# Interface changes in a minibinder against a Haliscomenobacter effector binding protein

The starting design was an 86-residue minibinder set against the transcription activator effector binding protein from Haliscomenobacter. Nothing was measured experimentally: all structures and binding effects were computed.

Target sequence: MDTIVFDKEIAVCCVAASSFPDDVLAAFQTLHGQLDRKEERQHFGLSHGQDNGGIHYLAAATELNTGEAEALGLDRFTIQKGAYLGITLHDYLKDLGEIGRTFERLLQTPDLDPQGYCLEIYDGKDVQCLVKLKTESVPLPPKLGQPAQRALASAGINTLEDCCRFRETELAKLHGVGPNALTKIKAAMAEHGLYFN

Starting binder sequence: MKVLYSEELTGKNGERYSAELVEDDDGLNTINVTSDTVSLSVLPMLPASELKERAPELAKAIVDFLEDNAEEEMQVGPLMVIVRKK

Backbone model:
């Protein structure tokens, strides 16, 4: 098992299976019937548990151009950047049960993102089985000053990610958030790939 | 739709299976294994040329899987296992 970090999002075209597992094959058949240039795409499975105890499964392939999924009448999904726990299975067709057993192991990690998903990445005869891990909270920068810290806390901003809910101009208007504090926040957000609303 | 490979196999329990590698009009390849008691379709994520080369090996692996898992339904990626009685 390895922790794997994706530094970029992947946009995919997808088709939801009508039921799991019975309709997973049909979902891939529908997806592939709509797509051209299949050799240029990566191919994925995406799944998560539902409240009824079932599994929601998406057959997916790389979106080659912005808006392609919408133009084709397909669903779109974004595979998130960040940390995953994963195992690469070599020659998975020789042991058809191995993928399922592998996800049973991966899903036991305490670090699962509660809003995350299982991801299968097909690469020739190999498959990478991944589960999305929690995003660690990034603390606000040090030495913002007491007035800035109080203003941010009063606005419900306790971590750097909380800043993403606001426009930059909204933060700048908080009493206590001065130019120096805002500059430190902006620099830290850029360092972690975070953006204002 | 075209059949790229076809084979009849006898499993460990003496049951007879038909295995086919099929390519549809969109270039999607499936391996279909059928007997009097069970059928399974597998969607491998491989090109037809590689699948034709490996088809005898894969057909045997699928028959072994079906016989080893006769009382279970299992989902494996784009693979669906259906076990039924006739």
């Amino acid at each position: 098992m390895d922790t794997i970090v994706f530094d970029k999002e992947i946009a995919v075209c997808c088709v939801a299976a009508s039921s799991f597992p019975d309709d997973v094959l049909a979902a891939f058949q529908t997806l592939h019937g709509q797509l051209d240039r299949k050799e240029e795409r990566q191919h994925f499975g995406l799944s998560h548990g539902q409240d009824n105890g079932g599994i929601h499964y998406l057959a997916a392939a790389t979106e080659l151009n912005t808006g392609e999924a919408e133009a084709l009448g397909l669903d779109r999904f974004t595979i998130q950047k960040g940390a995953y726990l994963g195992i690469t299975l070599h020659d998975y067709l020789k042991d058809l049960g191995e993928i399922g057993r592998t996800f049973e192991r991966l899903l036991q990690t305490p670090d699962l993102d509660p809003q995350g998903y299982c991801l299968e990445i097909y690469d020739g005869k190999d498959v990478q089985c991944l589960v999305k891990l929690k995003t660690e909270s990034v603390p606000l920068p040090p030495k913002l000053g007491q007035p800035a810290q109080r203003a941010l806390a009063s606005a419900g901003i306790n971590t750097l990610e909380d800043c993403c809910r606001f426009r930059e101009t909204e933060l700048a208007k908080l009493h206590g958030v001065g130019p120096n504090a805002l500059t430190k926040i902006k620099a830290a957000m850029a360092e972690h790939g975070l953006y204002f609303n | 739709m075209k059949v790229l490979y076809s084979e009849e196999l006898t499993g460990k329990n003496g049951e007879r299976y038909s295995a086919e590698l099929v390519e549809d009009d969109d270039g999607l390849n499936t391996i279909n294994v059928t007997s009097d008691t069970v059928s399974l379709s597998v969607l491998p994520m491989l090109p037809a040329s590689e699948l034709k080369e490996r088809a005898p090996e894969l057909a045997k692996a699928i028959v072994d899987f079906l016989e080893d898992n006769a009382e279970e339904e299992m989902q494996v990626g784009p693979l669906m296992v259906i076990v039924r009685k006739k």

A binder loop lay across a largely hydrophobic surface, with Leu43 on target Leu25 and Phe28, and Met45 among target Phe28, His43 and Tyr122. The binder's helix followed target Asp91 to Gly97, forming salt bridges through Arg54 and Glu57 and packing through Leu58 and Phe65. Binder Asp26 and Leu28 met the target between Gln29 and Lys38.

Each candidate was built from the incumbent, the best design so far, and compared with it. Its changes were carried forward only if it became the new incumbent.

## 1. L46I + L58F + F65L

Binder Leu46 had rested on target Gly124 and Lys125, Leu58 on target Leu93, and Phe65 on target Leu96 and Gly97. Replacing them was predicted to weaken binding. Ile46 traded Gly124 for Leu93, Phe58 stayed on Leu93, and Leu65 kept only Leu96. Branched and aromatic side chains converging on Leu93 may have fitted poorly, although no change was isolated.

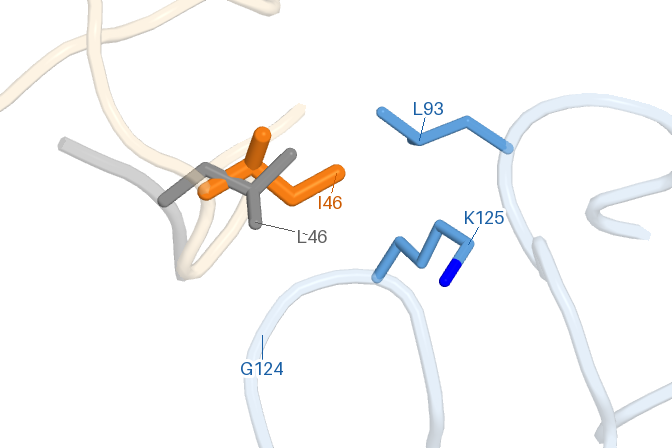
L46I near target Leu93, Gly124 and Lys125, with the old side chain gray, the new one orange and target residues blue. Only one of the repeated predictions is pictured each time, with dashes for its possible hydrogen bonds; some don't hold up in repeat predictions, and the text doesn't count them.

## 2. D26S + M45D + Q75K

Binder Asp26 had touched target Gly33 and made a backbone hydrogen bond with target Lys38. Met45 had sat among the target's rings, with a backbone hydrogen bond to target Tyr92, while Gln75 had no lasting partner. Predicted binding was weaker. Ser26 kept the hydrogen bond and Lys75 reached target Phe20, but Asp45 only grazed the target. A short carboxylate was probably a poor substitute for methionine against aromatic rings.

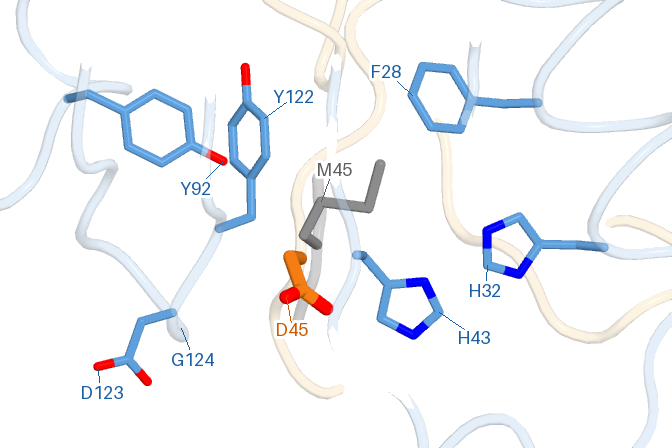
M45D among target Phe28, His43, Tyr92 and Tyr122.

## 3. L46Y + E57A + L79Y

Binder Leu46 had lain against target Gly124 and Lys125, Glu57 had paired with target Lys94, and Leu79 had no steady contact. The combination was predicted to be damaging. Tyr46 hydrogen-bonded to target Asp91 and met target Tyr92, Leu93 and Lys125, Tyr79 reached target Ile99, and Ala57 lost the salt bridge. The contacts, mostly gains, did not readily explain the result.

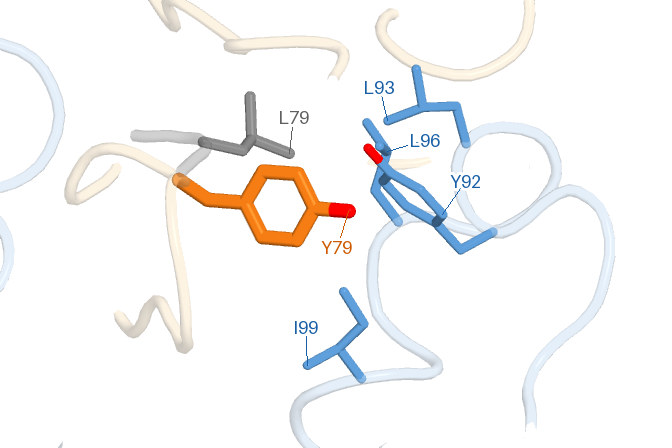
L79Y beside target Tyr92, Leu93, Leu96 and Ile99.

## 4. V42I + E57A + F65M

Binder Val42 and Phe65 had shared target Leu96, and Glu57 had bridged to target Lys94. Predicted binding was essentially unchanged, so the incumbent stayed. Ile42 only brushed Leu96, Met65 remained against it, and Ala57 had no partner, while binder Arg54 gained target Leu93. Neither the ring at 65 nor the salt bridge at 57 appeared essential.

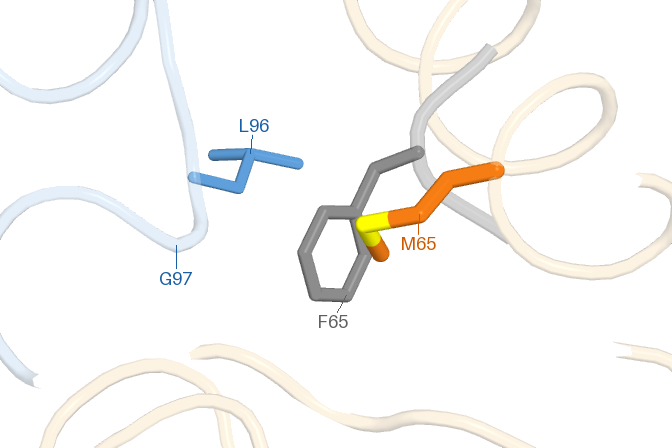
F65M next to target Leu96 and Gly97.

## 5. D26N + F65L + Q75F

Binder Asp26 had met target Gly33 and Lys38, Phe65 had covered target Leu96 and Gly97, and Gln75 had been unengaged. These changes were predicted to be tolerated, without gain. Asn26 lay on target His32 and Gly33, Leu65 and binder Ile62 met Leu96, and Phe75 found no partner. A smaller hydrophobic residue seemed adequate at 65, suggesting that the first candidate's trouble lay in its other changes.

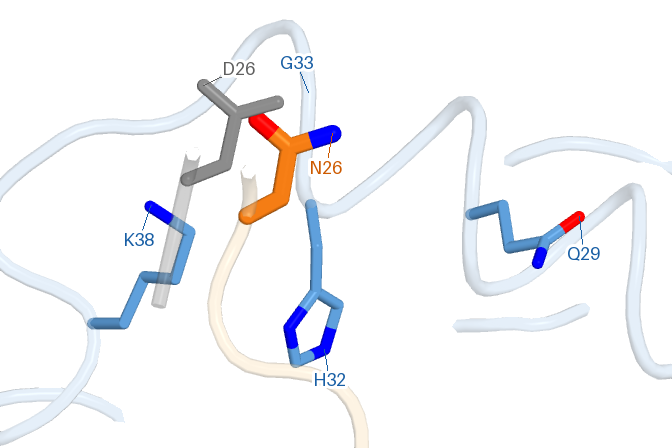
D26N near target Gln29, His32, Gly33 and Lys38.

## 6. R54Y + E57R + Q75Y

Binder Arg54 had paired with target Asp91 and Glu57 with target Lys94, each also lying near a like charge. Gln75 had no stable contact. The candidate was predicted to weaken binding. Arg57 took over the bridge to Asp91, Tyr54 leaned on target Lys125, and Tyr75 stayed free. The single relocated bridge may have suited this mixed-charge patch less well than the original pair.

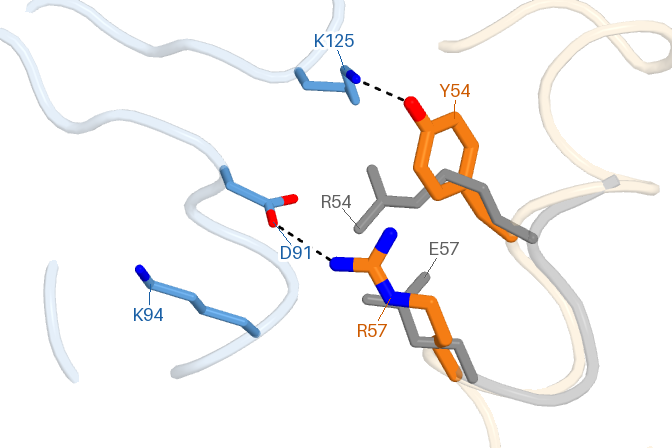
R54Y + E57R with target Asp91, Lys94 and Lys125.

## 7. S41K + V42Q

Binder Ser41 had skimmed target Leu25, and Val42 had rested on target Leu96. Predicted binding stayed about level. Lys41 packed against Leu25, plausibly through its long hydrocarbon stem, while polar Gln42 made only glancing contact with target Leu93 and Leu96. The gain and loss may have cancelled.

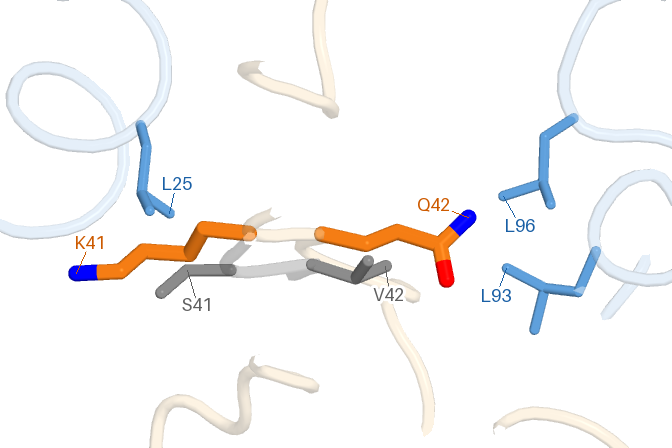
S41K + V42Q beside target Leu25, Leu93 and Leu96.

## 8. L43D + G77I

Binder Leu43 had covered target Leu25 and Phe28, whereas Gly77 had no regular partner. This pair was predicted to be damaging. Asp43 hydrogen-bonded to target His32 instead, Ile77 reached target Leu96, and binder Asp26 lost its contacts. A hydrogen bond probably could not repay the lost hydrophobic packing, though replacing a flexible glycine may also have had a cost.

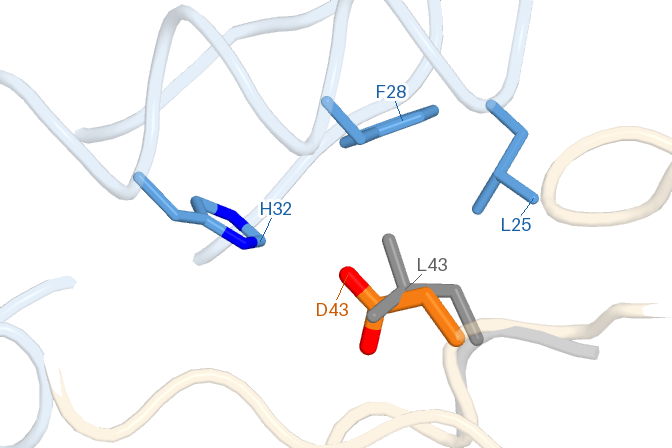
L43D near target Leu25, Phe28 and His32.

## 9. L58Q + P78G

Binder Leu58 had sat on target Leu93, and Pro78 had lightly touched target Val24, Phe28, Tyr57, Glu120 and Tyr122. The changes were predicted to be neutral. Gln58 kept Leu93 and hydrogen-bonded to its backbone, while Gly78 made a backbone hydrogen bond with Glu120. Binder Glu57 lost its salt bridge. Glutamine was apparently long enough to stand in for leucine here.

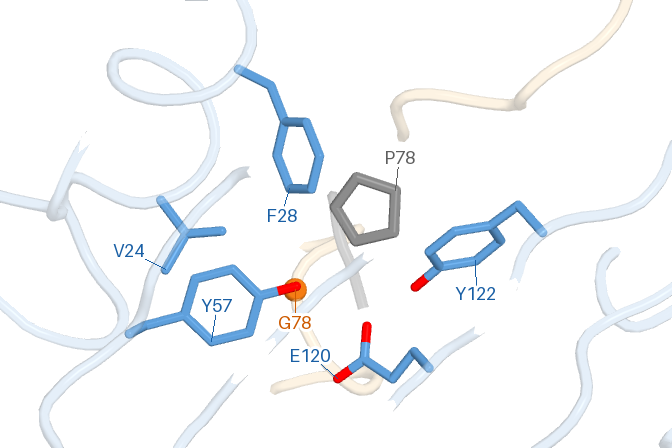
P78G among target Val24, Phe28, Tyr57, Glu120 and Tyr122.

## 10. P44V + R54H + E57K

Binder Pro44 had pressed on target Leu93, and Arg54 and Glu57 had bridged to target Asp91 and Lys94. Predicted binding was much weaker. Val44 scarcely reached Leu93, and neither His54 nor Lys57 held a contact. Losing both bridges together with a proline that may have shaped the central loop could account for the large drop.

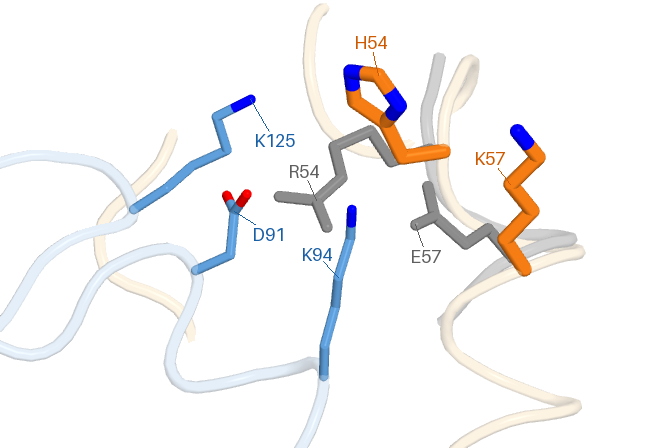
R54H + E57K with target Asp91, Lys94 and Lys125.

## 11. M45D + P78M + M80N

Binder Met45 had nestled against target Phe28, His43 and Tyr122, Pro78 had only faint contacts, and Met80 had brushed target Pro21. Predicted binding hardly moved. Asp45 and Asn80 touched the target only lightly, Met78 had no steady partner, and the binder shifted its pose. The contacts did not explain why losing Met45 was tolerated here, though the shift may have helped.

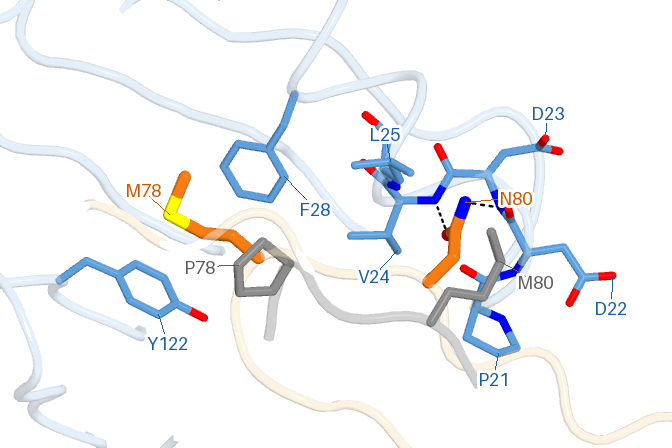
P78M + M80N near target Pro21, Val24, Phe28 and Tyr122.

## 12. G77Y + P78L

Binder Gly77 had made no lasting contact, and Pro78 had skimmed target Glu120 and nearby residues. The larger side chains were predicted to be tolerated, but no better than the incumbent's. Tyr77 reached target Phe20 and Ile55, and Leu78 met target Ile99 and Glu120. The added packing may have been offset by a less favorable loop shape.

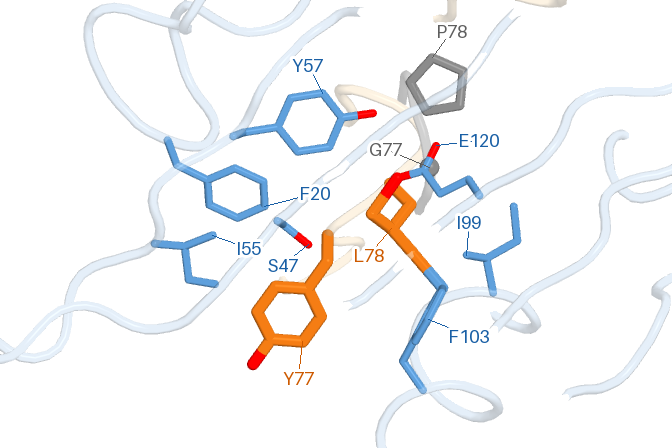
G77Y + P78L near target Phe20, Ile55, Ile99 and Glu120, with the old binder laid onto the new pose.

## 13. V42A + E57D

Binder Val42 had touched target Leu96, and Glu57 had reached target Lys94. Shortening both was predicted to weaken binding. Neither Ala42 nor Asp57 kept a steady contact. Because the salt bridge had been dispensable in other candidates, lost bulk at 42 was the likelier cause: isoleucine and glutamine had at least grazed Leu96.

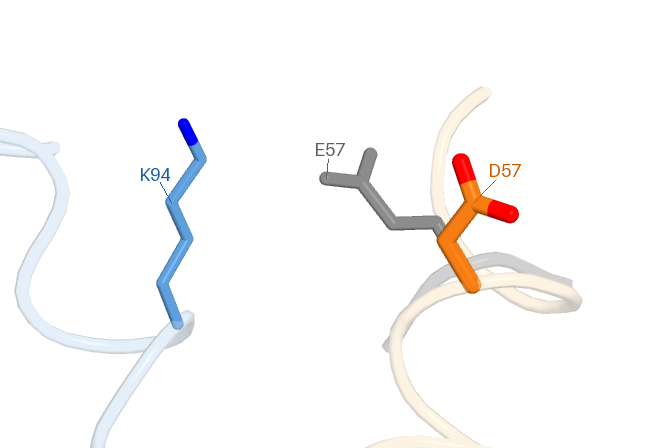
E57D beside target Lys94.

## 14. D26N + Q75N

Binder Asp26 had engaged target Gly33 and Lys38, while Gln75 had no consistent partner. There was little difference in predicted binding. Asn26 kept Gly33 without the hydrogen bond to Lys38, Asn75 brushed target Phe20, and binder Ile62 gained target Leu96. As in candidate 5, that hydrogen bond seemed expendable.

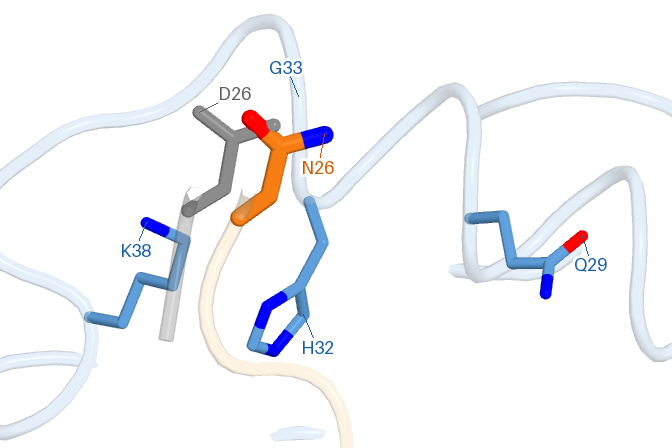
D26N alongside target Gln29, His32, Gly33 and Lys38.

## 15. R54E + E57V

Binder Arg54 and Glu57 had formed the salt bridges to target Asp91 and Lys94. Their replacement was predicted to be tolerated, and the incumbent remained. Val57 made no steady contact, but Glu54 found a new bridge to target Lys125. With both an acid and a base in reach, position 54 could apparently use either charge.

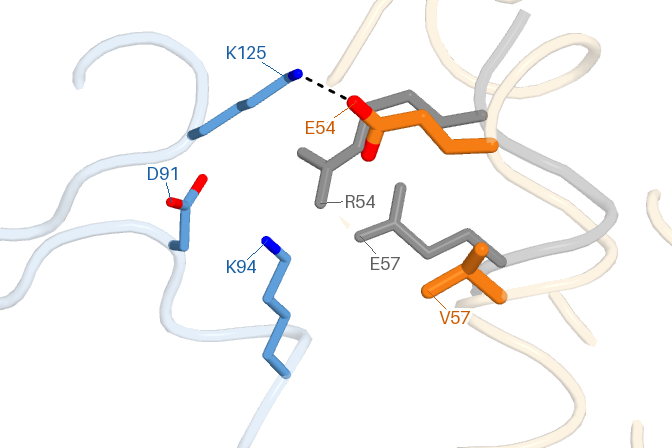
R54E + E57V with target Asp91, Lys94 and Lys125.

## 16. M45F + A61I

Binder Met45 had lain among target Phe28, His43 and Tyr122, and Ala61 had no stable contact. The pair was predicted to strengthen binding, and this candidate became the incumbent. Phe45 kept those partners and added target His32, Ile61 packed against target Lys94 and Leu96, and binder Ile62 also met Leu96.

The backbone hydrogen bond to target Tyr92 and binder Glu57's salt bridge were lost. A rigid ring among aromatic neighbors and more hydrophobic bulk on the helix probably outweighed those losses, although the two contributions could not be separated.

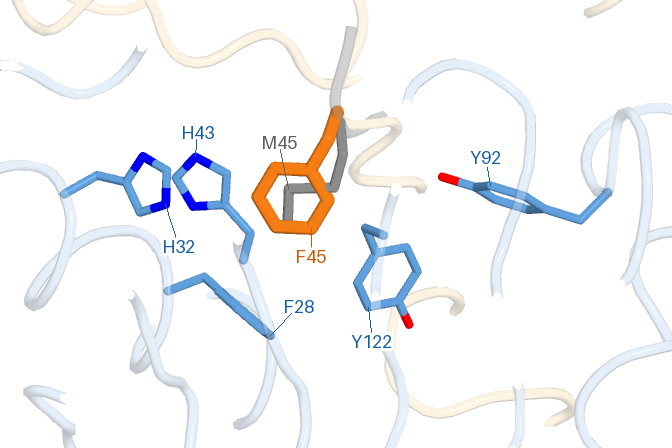
M45F among target Phe28, His32, His43, Tyr92 and Tyr122.

## 17. D26N + L46E + M74P

In the new incumbent, binder Asp26 had only grazed target His32, Gly33 and Lys38, Leu46 had rested on target Gly124 and Lys125, and Met74 had been unengaged. Predicted binding was stronger, and all three changes were carried forward. Asn26 settled on His32, Glu46 kept leucine's partners, and Pro74 had no steady contact.

Binder Gly77 gained a backbone-to-backbone hydrogen bond with target Leu96, and binder Met80 met target Tyr92. Meanwhile binder Leu43, Pro44 and Ile61 lost target Phe28, Leu93 and Leu96, respectively. Proline may have organized its loop, and glutamate may have suited the nearby Lys125, though no salt bridge to it appeared.

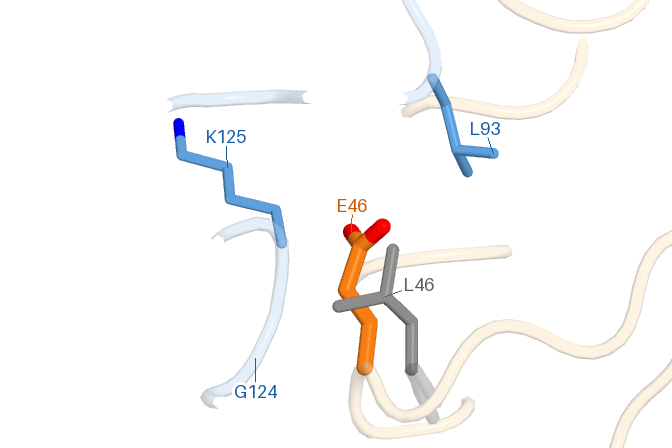
L46E near target Leu93, Gly124 and Lys125.

## 18. N29F + S41I + K60Q

Binder Ser41 had lightly touched target Leu25, while Asn29 and Lys60 had no lasting partners. The candidate was predicted to weaken binding and was dropped. Ile41 packed against Leu25, but Phe29 and Gln60 stayed unengaged. Binder Leu43 regained target Phe28, and binder Phe45 made a backbone hydrogen bond to target Tyr92. However, binder Met80 left Tyr92, and binder Glu46 left target Gly124 and lay near the like charge of target Asp91. These indirect costs may have outweighed the gains.

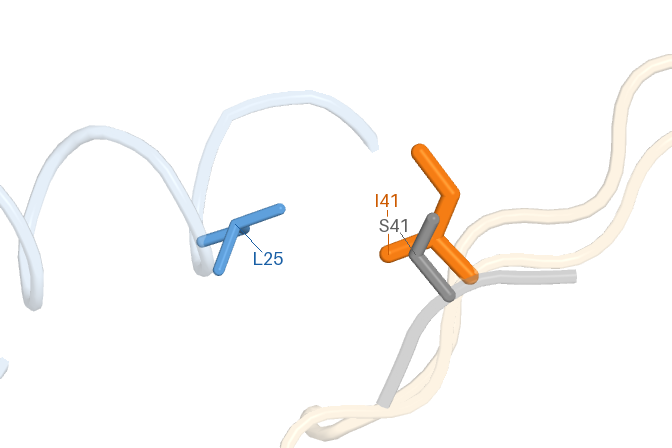
S41I beside target Leu25.

## The final design and what the target wants

Candidate 17 was the best overall, carrying D26N + M45F + L46E + A61I + M74P. Its predicted binding was much stronger than the starting design's, and its interface was modelled with confidence.

Final binder sequence: MKVLYSEELTGKNGERYSAELVEDDNGLNTINVTSDTVSLSVLPFEPASELKERAPELAKIIVDFLEDNAEEEPQVGPLMVIVRKK

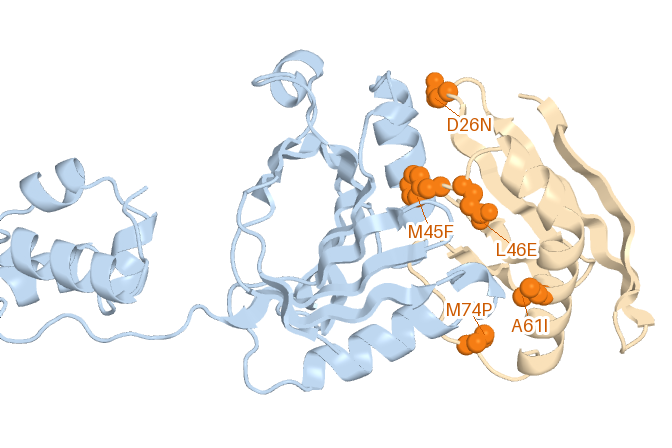
The final complex, with the target pale blue, the binder pale orange and side chains that differ from the start as orange spheres.

The predictions favored a hydrophobic center, with binder Phe45 against target Phe28, His43 and Tyr122, and Leu43 on target Leu25. On the binder's helix, they favored substantial, mostly nonpolar side chains at 58, 61 and 65, facing target Leu93, Lys94 and Leu96. Binder residues 77 to 81 formed a further contact surface, perhaps helped by Pro74: Gly77 supplied a backbone hydrogen bond, and Pro78, Leu79, Met80 and Val81 supplied nonpolar side chains.

Polar residues suited the edges, where binder Asn26 joined Leu28 on target His32, Glu46 lay by target Lys125, and a charged residue at 54 paired with target Asp91 or Lys125. The salt bridge from binder position 57 was dispensable.

Because changes came in groups, the cautions are inferences. The predictions disfavored combinations that put aspartate at binder position 43, shrank 42 to alanine, placed isoleucine or tyrosine at 46, or made 54 neutral and 57 positive, especially when Pro44 was also lost. Aspartate at 45 never accompanied a predicted gain, and extra contacts alone did not ensure one.